Client: The target is a ubiquitin-like domain-containing protein: MADTEQRQGTRVTFLDQTGAKSVDAVIADSVSVKRILPNIITKMNLPVMGPDGQPMSYSLDHKEGGKRLREDETLPTAGVNDGDHLIVYPEIVAGAAL

The starting minibinder is: SLSIAELDVILEKYRIFFTNMYILVKKLKATKLPGSKKARMAQNLIKLIEMLLNLLEGGVDEPKDEEKTFKENQLSQMIKYGKYVEKNAKLLQ

Predicted starting complex, target first:
């Protein structure tokens, strides 16, 4: 059987940790979280560098699924649906704030 | 202000620049004592360069009327962190 590759987008809303910023985007289904994060950080004007001169680490949390996405996942493989919300958390703060 | 075509040309030059800096900084890290301050500086530069190269790869669809603004933001990041990477790579030498 021949496999057919189709490119589809997942429509999501990105939220920052405070809820003050939201950005709507369409994410290609083939794009991993590793590639999503730098693009969304830039769109949301989130800091790239931390206060100690180290690059900030961010994670994506799937609000509706209640779980943190892995870097190698895509939105479809993580079970993210159109209209879902992804929360962008800084790792330093997220580890303390739960 | 620059056109989308002009932005793409400049962003490609930055992709080449950061690719070359990635190779350089990896080589510089290999010359440092493991766990030293300079080895950690080199590792932090490597992480930053990887993030910037991933930013340049894209993969987030933009509405047509926001495409130029996003590329301008990419360019702003490339200029800012191009200077930062160049300065810190010199400190590692």
């Amino acid at each position: 059987m021949a496999d057919t590759e189709q490119r589809q987008g997942t429509r999501v809303t990105f939220l920052d940790q405070t809820g003050a910023k939201s950005v709507d985007a369409v994410i290609a289904d083939s794009v991993s979280v590793k590639r999503i994060l730098p693009n969304i950080i830039t769109k949301m004007n989130l800091p790239v560098m931390g206060p100690d001169g180290q690059p900030m680490s961010y994670s994506l949390d799937h609000k509706e699924g209640g779980k943190r996405l892995r870097e190698d996942e895509t939105l479809p493989t993580a079970g993210v649906n159109d209209g879902d919300h992804l929360i962008v958390y800084p790792e330093i703060v997220a580890g303390a704030a739960l | 202000s620059l056109s989308i075509a002009e932005l793409d040309v400049i962003l490609e030059k930055y992709r080449i620049f950061f690719t070359n800096m990635y190779i350089l900084v990896k080589k510089l890290k290999a010359t440092k004592l493991p766990g030293s301050k300079k080895a950690r500086m080199a590792q932090n530069l490597i992480k930053l360069i990887e993030m910037l190269l991933n930013l340049l790869e894209g993969g987030v669809d933009e509405p047509k009327d926001e495409e130029k603004t996003f590329k301008e933001n990419q360019l702003s990041q490339m200029i800012k962190y191009g200077k930062y990477v160049e300065k810190n790579a010199k400190l590692l030498q």

Consultant: Every structure and binding outcome here is computed by a model rather than measured.

Client: What happens to binding when the binder carries Leu55→Phe?

Consultant: It is predicted to deteriorate. Leu55, in the binder's second helix, rests against target Pro38 and Asn39. With phenylalanine no reliable bound arrangement emerges, perhaps because the rigid ring fits poorly there.

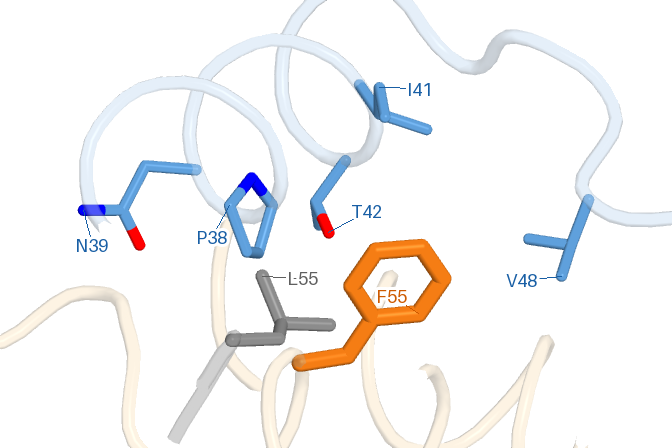
Binder Leu55→Phe beside target Pro38, Asn39 and Thr42, with the old side chain gray, the new one orange and target residues blue. Only one of the repeated predictions is pictured each time, with dashes for its possible hydrogen bonds; only those that persist from model to model count as bonds in the text.

Client: Does the Asn73→Tyr variant hold on more tightly?

Consultant: Seemingly not; its modelled grip loosens. Asn73, in the binder's third helix, only grazes target Thr42. Tyrosine leaves the binder's placement uncertain, suggesting that a bulky aromatic group suits this spot badly.

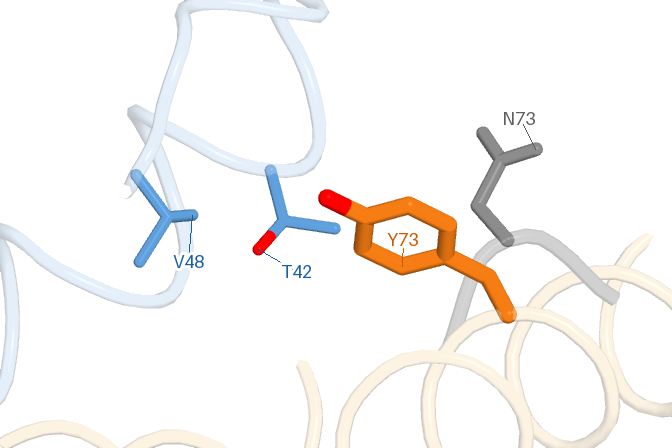
Binder Asn73→Tyr with target Thr42 and Val48.

Client: Does Leu55→His make the binder stickier?

Consultant: No, less sticky in the prediction, with no dependable complex. Histidine's polar ring is plausibly a poor replacement for leucine against the nonpolar ring of target Pro38.

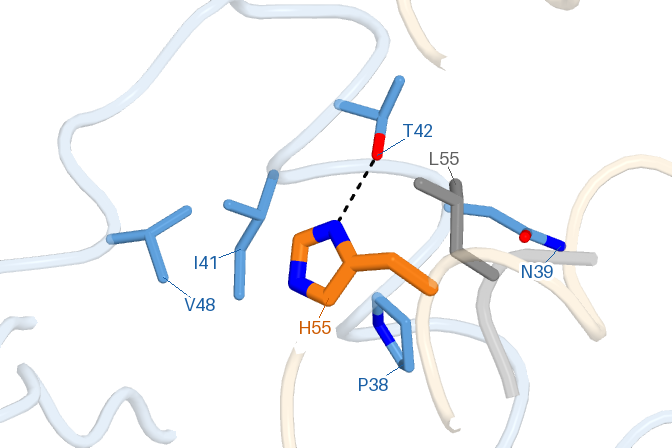
Binder Leu55→His near target Pro38, Asn39 and Thr42.

Client: How does binding respond to Gln74→Met?

Consultant: It is expected to weaken. Binder Gln74, in the third helix, brushes target Asn39. Losing the polar amide may matter, but the variant has no trustworthy placement, and so faint a contact explains little.

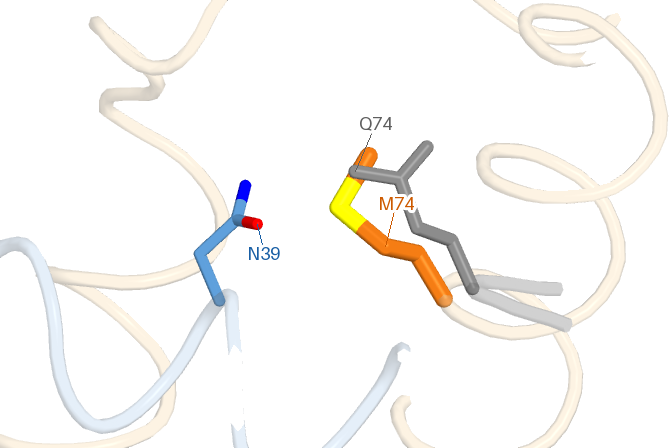
Binder Gln74→Met beside target Asn39.

Client: Is the hold any tighter with Leu55→Arg?

Consultant: Apparently not; the computed hold slackens, and the binder finds no convincing position. Arginine brings a long, charged side chain where leucine meets target Pro38 and Asn39. Together with phenylalanine and histidine, it suggests a preference for a moderately sized aliphatic residue. The starting design remains the current lead.

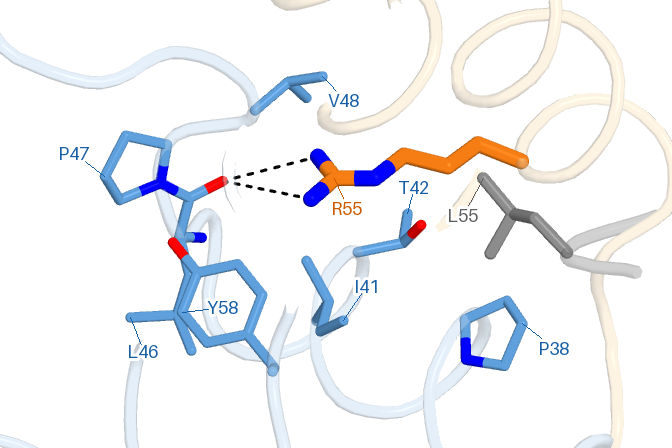
Binder Leu55→Arg among target Pro38, Ile41, Thr42 and Val48.

Client: Would Asn73→Gln make it stickier?

Consultant: Yes, it is predicted to be far stickier, and this variant becomes the current lead. Glutamine keeps the amide but reaches one carbon farther, lightly touching target Lys43 as well as Thr42. Elsewhere, binder Asn54 gains a backbone hydrogen bond to target Asn39 and binder Phe70 settles against target Thr42, while binder Leu48 eases off target Met49. The benefit may come from this wider adjustment, since glutamine's own contacts are slight.

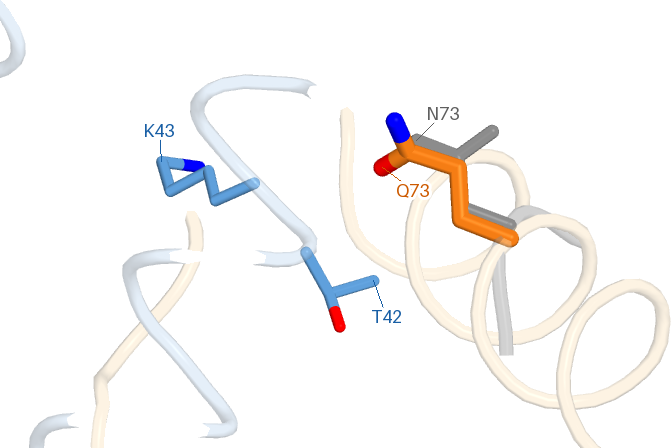
Binder Asn73→Gln with target Thr42 and Lys43.

Client: What happens when the current lead carries Leu48→Lys?

Consultant: Predicted binding deteriorates sharply. This second-helix leucine lies at the edge of target Val48, Met49 and Pro55, all nonpolar. Lysine yields no reliable complex, possibly because its charge is costly to shield from water there.

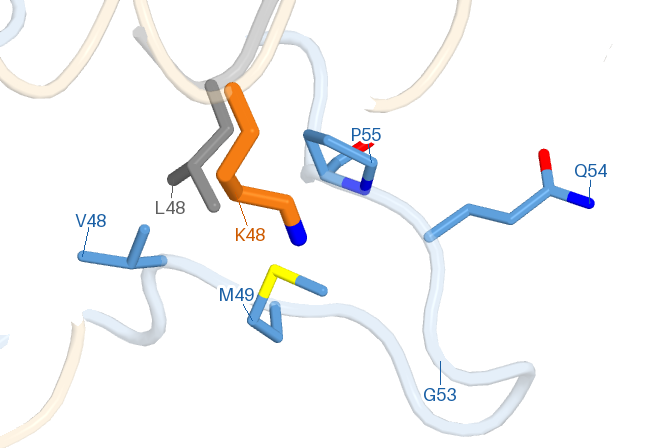
Binder Leu48→Lys, laid onto the earlier design's pose, near target Val48, Met49 and Pro55.

Client: Does the Gly58→Leu variant grip more firmly?

Consultant: Seemingly not; its modelled grip is far looser. Gly58, in the binder's loop, makes a backbone hydrogen bond to target Arg35, whereas leucine only skims Arg35 and Asn39. The binder shifts: its Tyr81 gains a hydrogen bond to the target's Val48 backbone, but its Asn54 loses contacts with target Arg35 and Asn39, and its Leu55 leaves Asn39. The loop probably needs glycine's small size or flexibility.

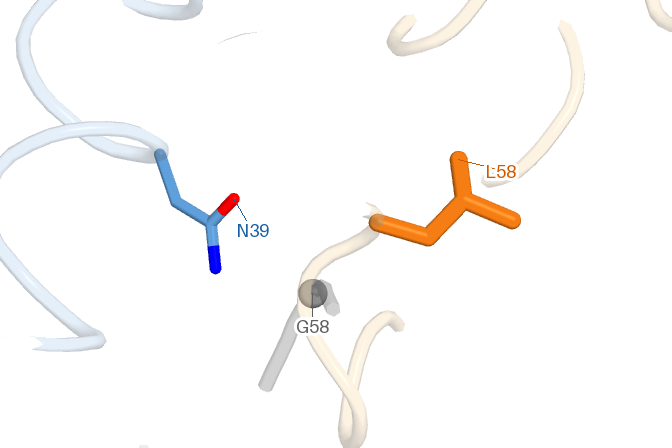
Binder Gly58→Leu beside target Asn39.

Client: Is the binder stickier with Gln73→Trp?

Consultant: No, far less sticky by prediction. Glutamine's light contact with target Thr42 and Lys43 gives way to an uncertain placement. As with tyrosine, a large ring appears unwelcome here.

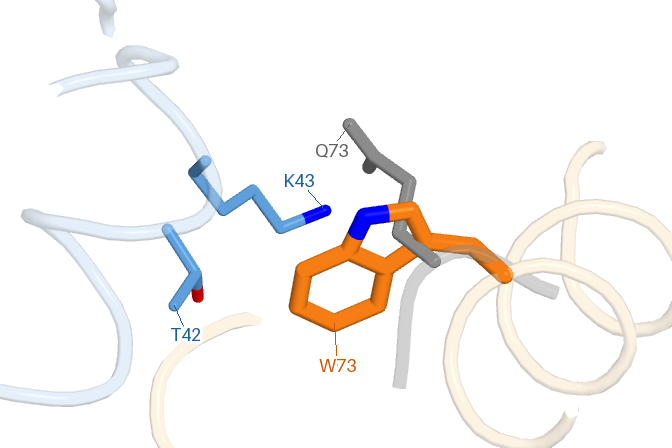
Binder Gln73→Trp with target Thr42 and Lys43.

Client: What does Glu62→Lys do to binding?

Consultant: It is expected to stay level. Glu62, in the binder's loop, forms a salt bridge with target Lys43. Lysine instead lies against target Gln8 and Val26, bonding backbone to backbone with Val26. Binder Val60 and Leu48 gain contacts while Asn54 and Gly59 lose some, so the changes may cancel. The current lead keeps glutamate.

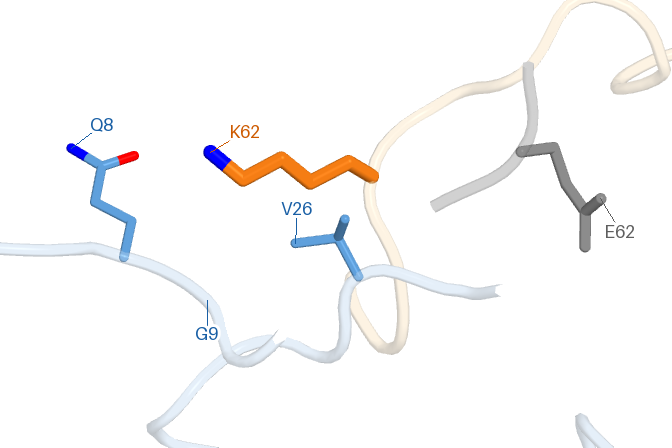
Binder Glu62→Lys near target Gln8, Gly9 and Val26, with the old binder laid onto the new pose.

Client: Does the Leu52→Met variant hold the target more tightly?

Consultant: Seemingly yes, according to the prediction, and it becomes the current lead. Leu52, in the binder's second helix, has no consistent target contact, while the longer, flexible methionine just reaches target Val48. Binder Leu48 regains target Met49, and binder Gln77 gains a hydrogen bond to target Thr42. Methionine may be helping its neighbours seat themselves.

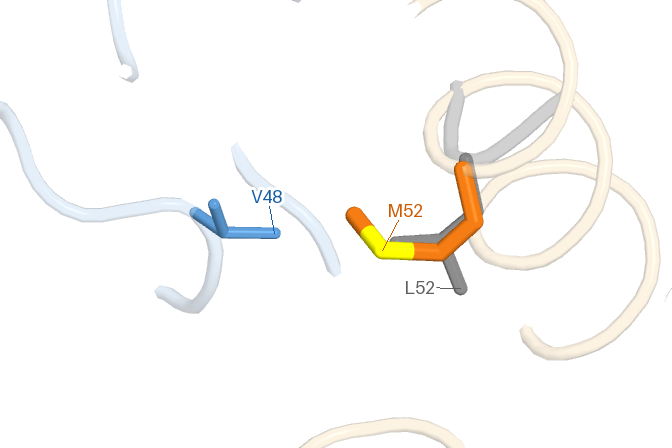
Binder Leu52→Met beside target Val48.

Client: Does Gln77→Asn add stickiness?

Consultant: No, it is modelled as about equally sticky, so glutamine stays. In the binder's third helix, the shorter asparagine keeps the hydrogen bond to target Thr42 but no longer nestles against it. That extra packing seems dispensable.

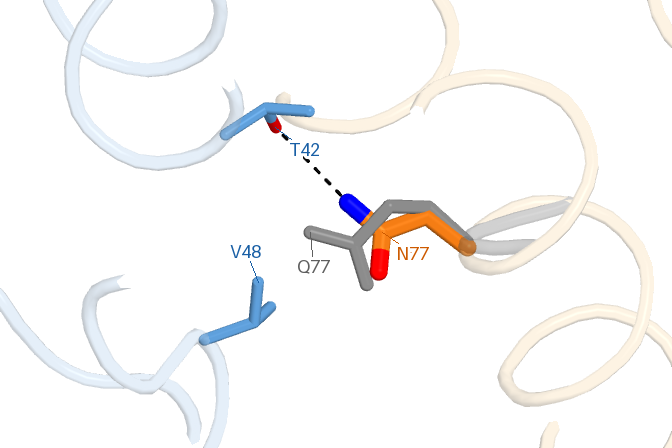
Binder Gln77→Asn with target Thr42 and Val48.

Client: And what happens to binding with Gln77→Tyr?

Consultant: It is predicted to decline. Tyrosine hydrogen-bonds to the backbone of target Ile41 and Leu46 and leans on Thr42, Asn45 and Val48. However, the Thr42 hydrogen bond disappears, binder Asn54 loses contacts with target Arg35 and Asn39, and binder Leu55 leaves Asn39. Accommodating the ring apparently costs more than it returns.

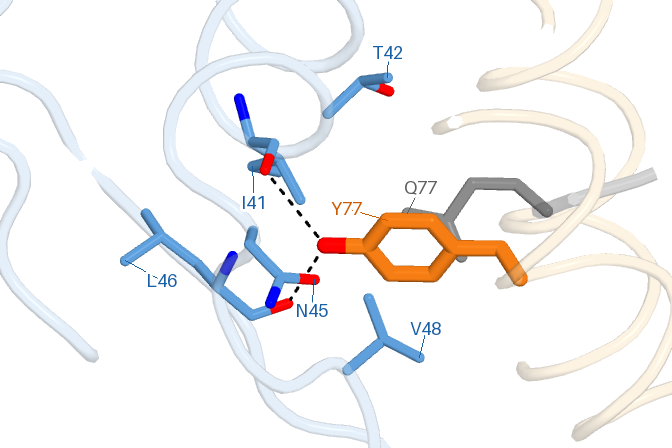
Binder Gln77→Tyr among target Ile41, Thr42, Asn45, Leu46 and Val48.

Client: Does Leu48→Phe tighten the grip?

Consultant: Seemingly not; the computed grip loosens greatly. Leucine rests on target Met49, and phenylalanine spreads onto target Val48 and Pro55 too. Yet binder Asn44, Met51 and Asn54 lose their packing against target Pro55, Val48 and Pro38, respectively. The ring may prop the second helix away from the surface.

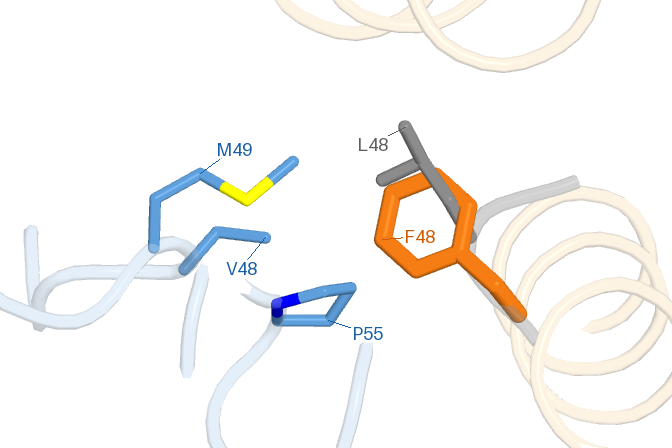
Binder Leu48→Phe near target Val48, Met49 and Pro55.

Client: Does Glu62→Phe make this binder stickier?

Consultant: Yes, stickier in the prediction, making this variant the current lead. In the preceding lead, which carries Met52, binder Glu62 no longer has a stable target partner. Phenylalanine lies against target Val23, Ala25, Asn39, Ile40 and Lys43, and covering that partly nonpolar patch plausibly explains the gain. Binder Val60 also meets target Ile36, and binder Gln73 bonds to the target's Lys43 backbone. Meanwhile, binder Gly58 loses a hydrogen bond to target Asn39, and binder Asp61 stops resting on target Val26.

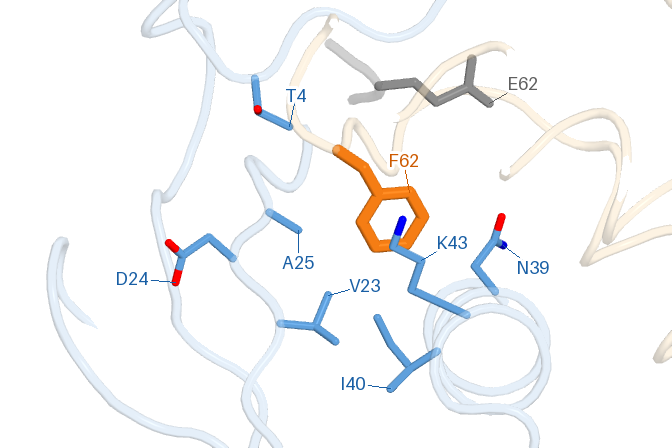
Binder Glu62→Phe among target Val23, Ala25, Asn39, Ile40 and Lys43.

Client: What happens when the binder carries Asp61→Phe?

Consultant: Modelled binding stays about level, and aspartate is retained. Both loop residues bond backbone to backbone with target Val26, which requires no particular side chain. The ring adds packing against Val26, perhaps offset by binder Val60 losing target Ile36.

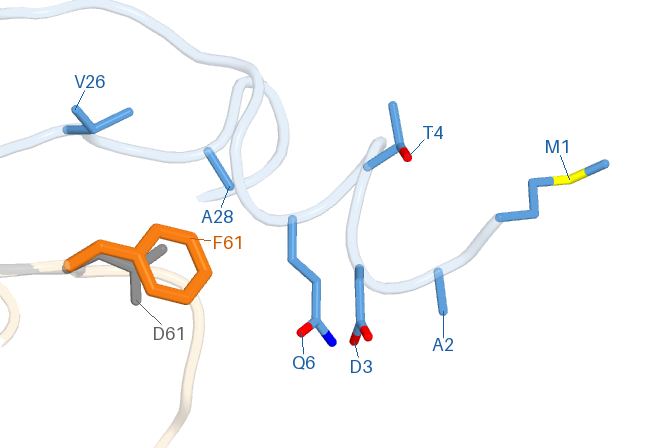
Binder Asp61→Phe near target Thr4, Gln6, Val26 and Ala28.

Client: Does the Tyr84→Met variant hold on more tightly?

Consultant: Seemingly not; its predicted grip stays similar, and the current lead is unchanged. Either side chain, from the binder's third helix, sits against target Met49, suggesting that nonpolar contact is enough without the ring or hydroxyl.

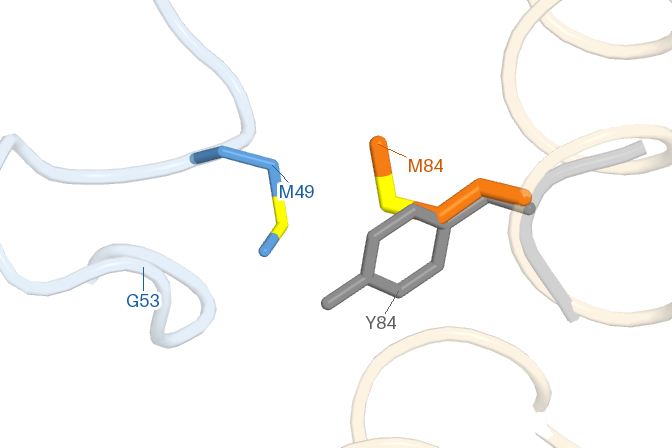
Binder Tyr84→Met with target Met49 and Gly53.

Client: Which design comes out best overall?

Consultant: The one combining the substitutions Asn73→Gln, Leu52→Met and Glu62→Phe. Its interface is confidently modelled, and it is predicted to bind far better than the start: SLSIAELDVILEKYRIFFTNMYILVKKLKATKLPGSKKARMAQNLIKLIEMMLNLLEGGVDFPKDEEKTFKEQQLSQMIKYGKYVEKNAKLLQ

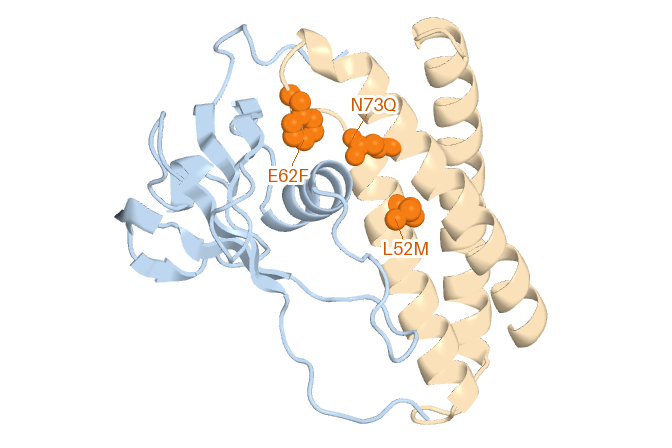
The whole final complex, with the target pale blue, the binder pale orange and side chains that differ from the start as orange spheres.

Client: So what does this target want from a binder?

Consultant: On the binder's second helix, the predictions favor aliphatic side chains: Leu48, Met51, Met52 and Leu55, facing the target surface around Pro38, Val48 and Met49. Nearby, binder Glu50 and Glu57 pair with target Lys34 and Arg35.

In the binder's loop, they favor glycine at 58, a backbone able to hydrogen-bond with target Val26 and Ala28, and phenylalanine at 62 to cover target Val23, Ala25 and Ile40.

On the third helix, they favor amides near target Thr42, with glutamine at 73 and either glutamine or asparagine at 77. Binder Phe70 and Tyr81 supply packing, and positions 61 and 84 tolerate the alternatives tried.

They disfavor rings at binder positions 48, 55, 73 and 77, positive charge at 48 or 55, leucine at 58 and methionine at 74. A larger side chain seems to help only when the rest of the interface stays largely seated.